The most distinctive feature of this site is a strand aspartate that stands with two others in a tight acidic cluster, bordered by greasy side chains. The target is a polymerase nucleotidyl transferase domain-containing protein from the DPANN group, and in this enzyme family such aspartates typically hold catalytic metal ions. The binder is an antibody Fv. Every structure, gain, loss and tie described here is a computed estimate; nothing has been measured.

Target sequence: MGKKTELNRNLREFVQKVSSDIKITEMYLFGSRAWGKPRKDSDVDLLVVSSKFKKKQKLSRAPSLYLAWDLKYPVDFLCLTPEEFKEKQKIKWSLVNQIVKEGIKVV

Starting design, heavy and light chains: VH: QVQLKQSGPGLVQPSQSLSITCTVSGFFFTENAVHWVRQSPGKGLEWLGVIDSDGTKYYNTPFTSRLSINKDNSKSQVFFKMNSLQSNDTAIYYCARPRFDGSYFVAYWGQGTLVTVSA VL: DILLTQSPVILSVSPGERVSFSCRASQSDLSFLHWYQQRTNGSPRLLIKYNSIRRSGIPSRFSGSGSGTDFTLSINSVESEDIADYYCQQAYDNHVTFGAGTKLELK

Binder residues carry the prefix H: or L:, target residues carry none, and numbering runs sequentially along each chain. The three aspartates are D43, D45 and D76. In the starting model H:R99, in CDR-H3, forms salt bridges with all three, and L:K49, a framework residue beside CDR-L2, pairs with D76. Next to the acids, H:F100 lies against F30. A helix supplies a second, oilier surface, L59, P63, Y66 and L67, which meets H:Y58, H:Y104, L:F32 and L:Y50. K58 on the same helix faces the acidic side chains H:D54 and H:D101. Each mutant below is compared with the reference, meaning the best design at that point.

## Trial 1: H:Y104->L / L:F32->V

This mutant joins a CDR-H3 change, H:Y104->L, to a CDR-L1 change, L:F32->V, and is predicted to be neutral. The reference stays as it is. H:Y104 rests against L59; leucine does too, and also reaches P63. L:F32 touches P63 and L67, whereas the smaller valine keeps only L67. Contact with P63 therefore passes from one chain to the other, which may be why the two changes balance.

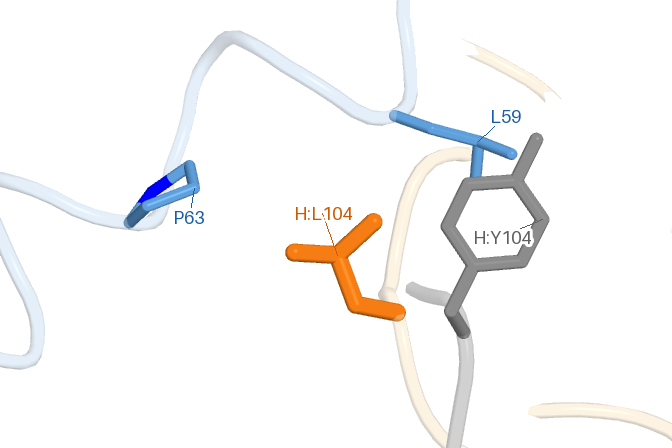
Close-up of H:Y104->L, with the old side chain gray, the new one orange, and target residues L59 and P63 blue. In every panel, a dashed line is a polar contact in that particular model; the text goes by what most predictions agree on, which may be fewer bonds.

## Trial 2: H:E31->D

H:E31->D, in CDR-H1, shortens an acidic side chain without altering its charge. It performs on a par with the reference in silico, so the reference is kept. The glutamate lies along S94 and L95 and hydrogen-bonds to the backbone of L95; the aspartate holds none of this. Elsewhere, L:K49 picks up a salt bridge with D43. The glutamate's contacts appear to be worth little here, or else that new pairing offsets their loss.

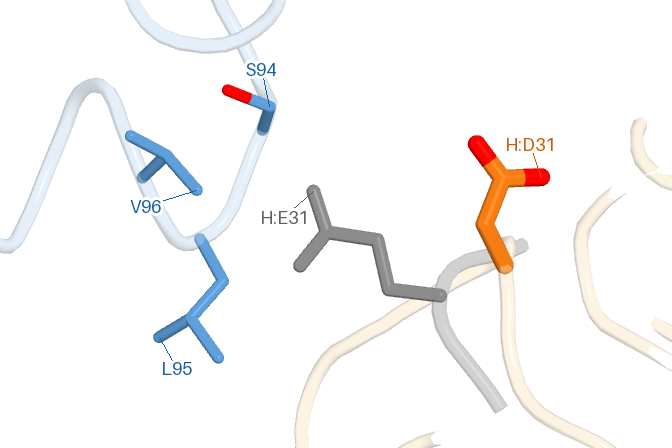
Close-up of H:E31->D near target residues S94, L95 and V96.

## Trial 3: H:Y58->F / H:Y104->M

Two heavy-chain tyrosines change together, H:Y58->F in CDR-H2 and H:Y104->M in CDR-H3. The pair is predicted to be neutral and is not carried forward. Both tyrosines lean on L59. Phenylalanine at H:58 loses that contact and only grazes Q57, while methionine at H:104 keeps L59 and adds P63. The methionine's hydrophobic reach may make up for what H:58 gives away.

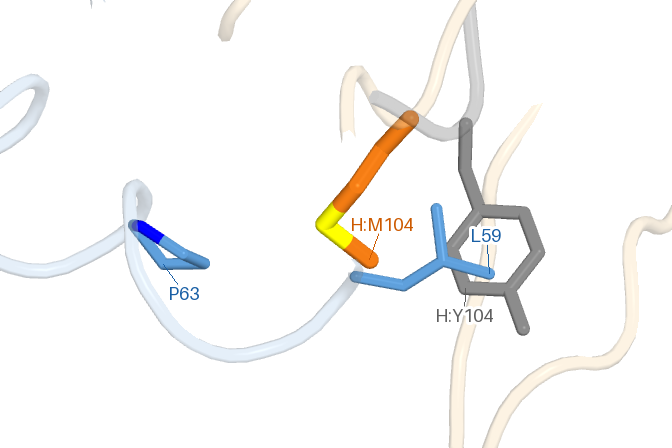
Close-up of H:Y104->M near target residues L59 and P63.

## Trial 4: H:D54->N / H:F100->G

H:D54->N removes a charge in CDR-H2, and H:F100->G removes a whole side chain in CDR-H3. Together they are predicted to be strongly deleterious, and the reference stands. H:D54 has a salt bridge with K58; asparagine still touches that lysine but cannot pair with its charge. H:F100 covers F30, D45 and D76, and glycine leaves little more than a glancing contact with F77. A new salt bridge from H:E31 to K88 does not rescue the mutant. An unfilled hydrophobic spot beside F30 is a plausible cause, but the two changes are not separated here.

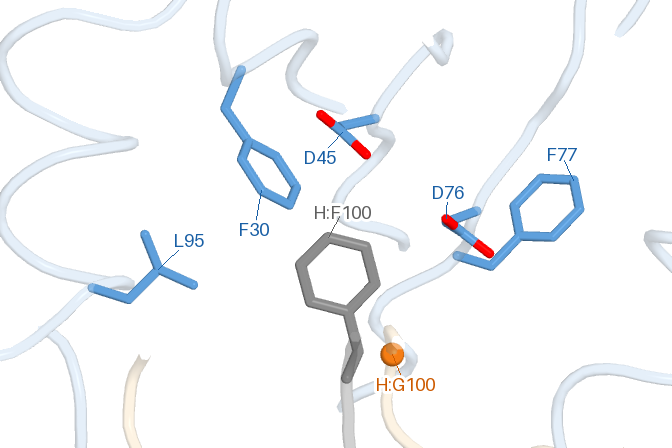
Close-up of H:F100->G near target residues F30, D45, D76, F77 and L95.

## Trial 5: H:F100->L

The same CDR-H3 position now takes a smaller hydrophobic side chain, H:F100->L, on its own. This mutant outperforms the reference in silico and becomes the new reference. Leucine stays against F30 and D76, gives up D45 and gains F77. The likely reason is that a compact aliphatic side chain suits this pocket better than a bulky ring, trading contact with an acid for contact with another hydrophobic residue.

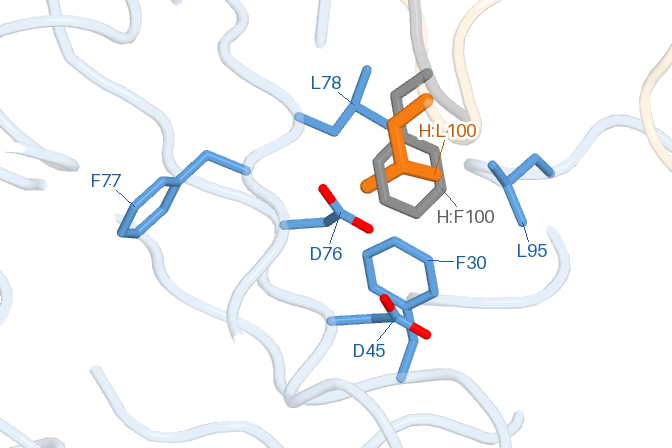
Close-up of H:F100->L near target residues F30, D45, D76, F77, L78 and L95.

## Trial 6: H:Y58->S / L:Y50->H

Here H:Y58->S in CDR-H2 is paired with L:Y50->H in CDR-L2. The mutant underperforms in silico, and H:L100 remains in an otherwise unchanged reference. H:Y58 sits against Q57 and L59, and serine reaches neither. L:Y50 spans P63 and Y66, and histidine keeps only Y66. The hydrogen bond from L:K49 to the backbone of V75 also disappears, as does the contact between H:F105 and Y66. Both replacements are smaller and more polar, a poor match for the oily helix, but the loss cannot be assigned to either one.

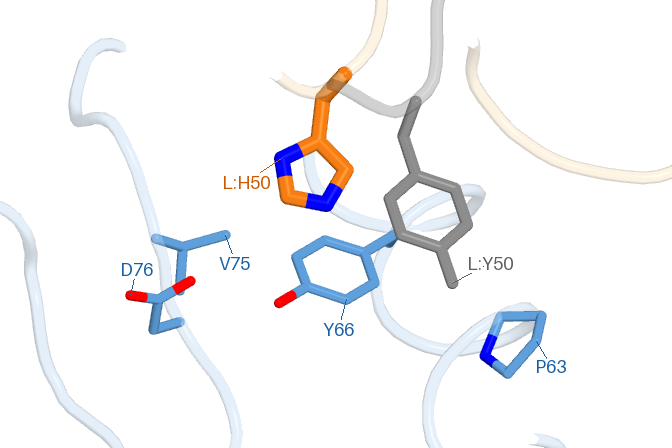
Close-up of L:Y50->H near target residues P63, Y66, V75 and D76.

## Trial 7: H:S53->T / H:R99->L

H:S53->T is a mild CDR-H2 change; H:R99->L takes away the arginine that faces the acidic cluster. The combination is predicted to be neutral, and the reference is retained. Threonine keeps serine's hydrogen bond to K58. Leucine at H:99 loses the salt bridges with D43, D45 and D76 and has only a slight contact with D76. Around K58 the partners rearrange: H:D52 gains a salt bridge as H:D54 loses one. The contacts do not explain why losing three charge pairs costs so little.

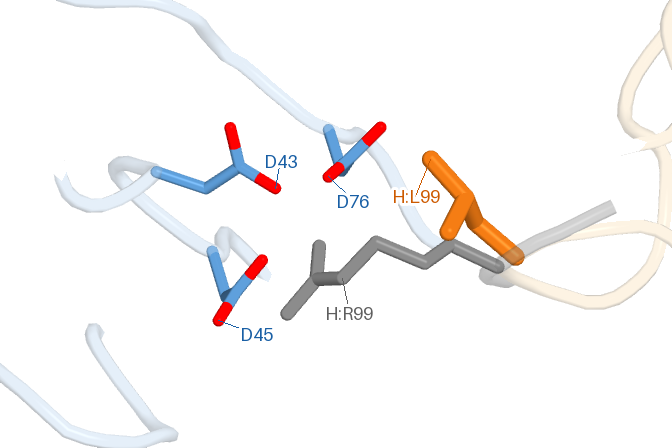
Close-up of H:R99->L near target residues D43, D45 and D76.

## Trial 8: L:S52->R / L:I53->F

Two neighbors in CDR-L2 change, L:S52->R and L:I53->F. They are predicted to be beneficial together, and both enter the new reference. L:S52 has no lasting contact with the target, while the arginine side chain hydrogen-bonds to the backbone of W69. L:I53 only brushes its surroundings; phenylalanine settles against Y66, W69 and V75. An aromatic side chain among aromatic and aliphatic neighbors is a sensible match, though the gain belongs to the pair. It comes even as H:Y58 loses Q57 and L59 and H:D54 loses K58.

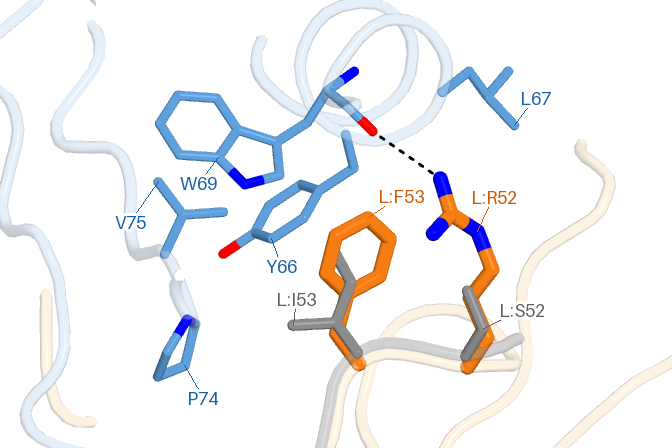
Close-up of L:S52->R and L:I53->F near target residues Y66, L67, W69, P74 and V75.

## Trial 9: L:K49->A / L:N94->D

L:K49->A trims the framework lysine, and L:N94->D adds a negative charge in CDR-L3. This mutant is predicted to be strongly deleterious; the reference does not move. L:K49 pairs with D76 and hydrogen-bonds to the backbone of V75, and alanine is too short to do either. L:N94 rests against L59, whereas aspartate hydrogen-bonds to Q57 instead. New salt bridges, from H:D54 to K58 and K88 and from L:R55 to D43, do not compensate. The lost lysine contacts are the more obvious suspect, but the pairing leaves this open.

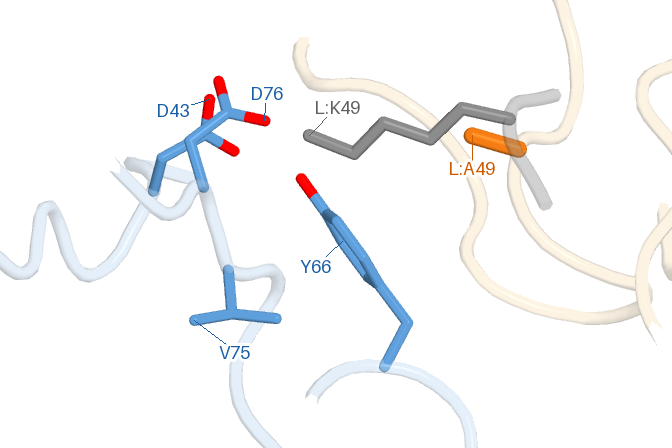
Close-up of L:K49->A near target residues D43, Y66, V75 and D76.

## Trial 10: H:D52->I / H:L100->F

H:D52->I swaps an acid for a hydrophobic side chain in CDR-H2, and H:L100->F restores the original ring in CDR-H3. The mutant underperforms the reference in silico and is set aside. H:D52 has a salt bridge with K58 that isoleucine, being uncharged, cannot form. Phenylalanine keeps leucine's contacts with F30, D76, F77 and L78 and adds L95. More contact at H:100 does not bring a better prediction, and either change could be responsible.

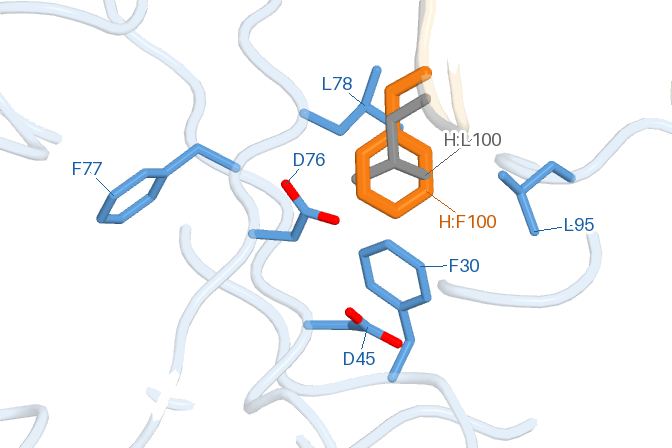
Close-up of H:L100->F near target residues F30, D45, D76, F77, L78 and L95.

## Trial 11: L:F53->R

L:F53->R, alone, puts a charged side chain in place of the CDR-L2 ring. It is predicted to be deleterious, so L:F53 stays. The ring lies against Y66, W69 and V75. Arginine hydrogen-bonds to the backbone of Y66 and W69 and still touches the W69 side chain, but V75 is lost, and L:R52 no longer bonds to W69. A charged side chain probably suits this largely hydrophobic patch less well than an aromatic one.

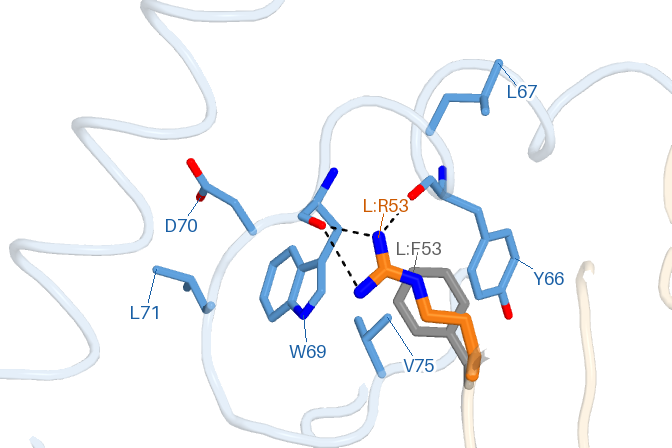
Close-up of L:F53->R near target residues Y66, L67, W69, D70, L71 and V75.

## Trial 12: H:L100->F / L:L30->R

H:L100->F returns with a different partner, L:L30->R in CDR-L1. Again the mutant underperforms in silico, and the reference holds. Neither leucine nor arginine at L:30 has a lasting contact with the target. Phenylalanine at H:100 keeps every leucine contact and adds D45, while H:D54 regains its salt bridge with K58. Nothing in these contacts accounts for the drop. It agrees with the earlier preference for leucine over phenylalanine, but L:L30->R may contribute.

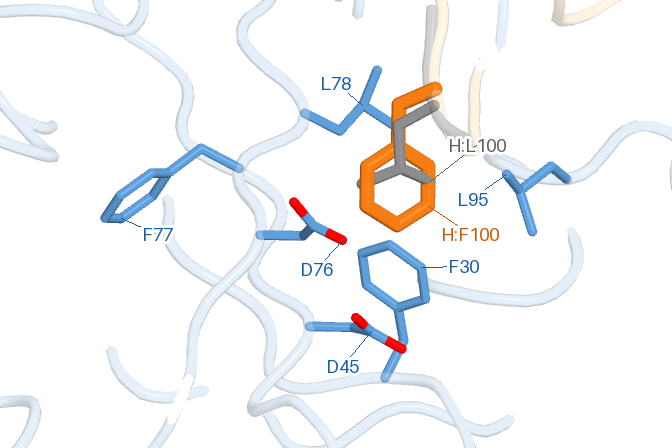
Close-up of H:L100->F near target residues F30, D45, D76, F77, L78 and L95.

## Trial 13: L:Y50->I

L:Y50->I replaces the CDR-L2 tyrosine with a branched aliphatic residue and nothing else changes. The mutant is predicted to be deleterious, and the tyrosine is kept. L:Y50 bridges P63 and Y66; isoleucine touches only Y66. Nearby, L:F53 also loses Y66, and L:S56 loses its hydrogen bonds to R39 and the backbone of D41. H:D54 gains salt bridges with K58 and K88 but comes close to the like-charged E84. Isoleucine probably lacks the broad aromatic surface needed to cover this stretch of helix.

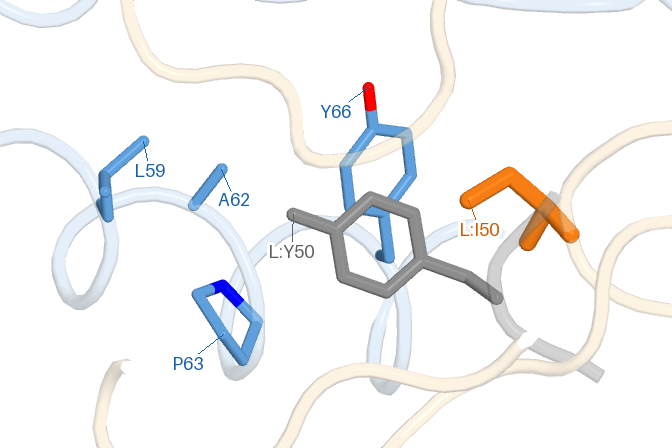
Close-up of L:Y50->I near target residues L59, A62, P63 and Y66.

## Trial 14: L:K49->Y

L:K49->Y returns to the framework position beside the acids, this time with a large, neutral side chain. It is predicted to be neutral, and the reference keeps its lysine. The salt bridge with D76 goes, but tyrosine retains the hydrogen bond to the backbone of V75, adds one to D43 and lies against Y66. A side chain that is both polar and aromatic can apparently replace the lysine's charge with other contacts.

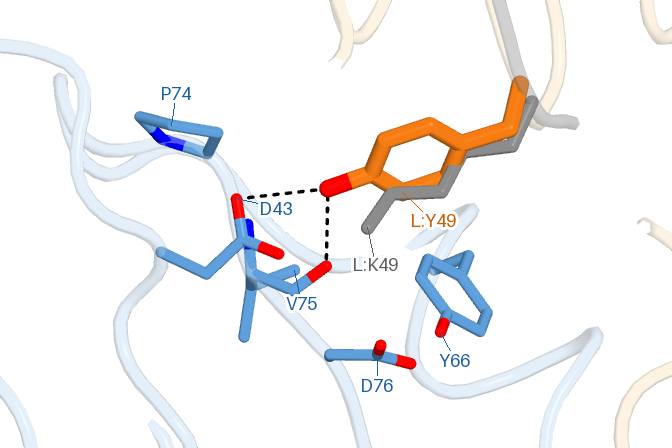
Close-up of L:K49->Y near target residues D43, Y66, P74, V75 and D76.

## Trial 15: H:E31->D / L:H95->P

H:E31->D reappears in CDR-H1, now with L:H95->P in CDR-L3. The pair outperforms the reference in silico, and both changes are carried forward. H:E31 touches S94, and aspartate does not. Neither histidine nor proline at L:95 has a lasting contact with the target. L:S56 shifts from the backbone of D41 to its side chain, and H:S53 loses its bond to K58. These contacts do not explain the gain. H:E31->D alone is neutral in an earlier background, so the proline may matter, but it is never tested by itself.

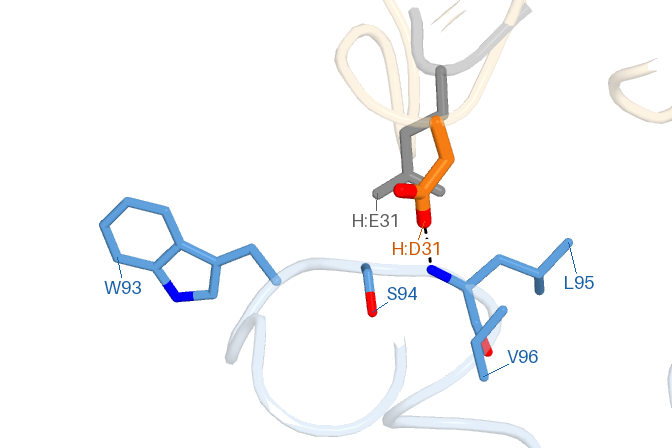
Close-up of H:E31->D near target residues W93, S94, L95 and V96.

## The best design

The last mutant is the best overall, and is predicted to be far better than the starting design. It carries H:E31->D, H:F100->L, L:S52->R, L:I53->F and L:H95->P. In its model, which is computed with confidence, H:R99 and L:K49 face the acids, H:L100 sits against F30, D76 and F77, and L:Y50 and L:F53 cover the helix and W69.

Final design, heavy and light chains: VH: QVQLKQSGPGLVQPSQSLSITCTVSGFFFTDNAVHWVRQSPGKGLEWLGVIDSDGTKYYNTPFTSRLSINKDNSKSQVFFKMNSLQSNDTAIYYCARPRLDGSYFVAYWGQGTLVTVSA VL: DILLTQSPVILSVSPGERVSFSCRASQSDLSFLHWYQQRTNGSPRLLIKYNRFRRSGIPSRFSGSGSGTDFTLSINSVESEDIADYYCQQAYDNPVTFGAGTKLELK

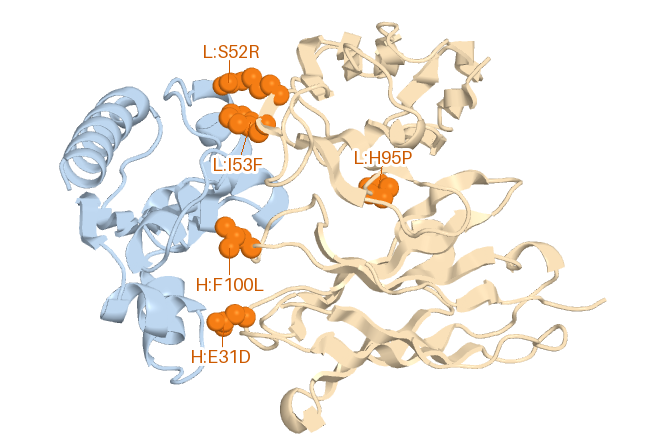
The whole final complex, target pale blue and binder pale orange, with the side chains that differ from the start as orange spheres.

## What this target wants from a binder

The predictions favor a mid-sized aliphatic side chain at H:100, beside F30 and F77. Leucine beats phenylalanine in a direct swap, and both mutants that restore the ring do worse, though each carries a second change. Glycine there belongs to a strongly deleterious pair and is best avoided.

On the helix and W69, they favor aromatic side chains in CDR-L2. Tyrosine at L:50 is preferred to isoleucine, and histidine appears only in a losing pair. Phenylalanine at L:53 is preferred to arginine; its gain over isoleucine is shared with L:S52->R.

Facing the acids, L:49 needs a side chain long enough to reach V75 and an aspartate. Lysine and tyrosine are predicted to be equivalent, while alanine falls in a strongly deleterious pair. H:R99 looks ideal for three aspartates, yet leucine, tested alongside H:S53->T, costs nothing in the prediction, so a salt bridge in a model is no proof of importance.

H:104 tolerates leucine or methionine, and H:58 tolerates phenylalanine, in neutral pairs; serine at H:58 occurs only in a losing one. Acids near K58 make sense by charge, but their salt bridges come and go without tracking the outcome. The safest course is to keep the hydrophobic and aromatic contacts filled, and to test paired changes singly before relying on either.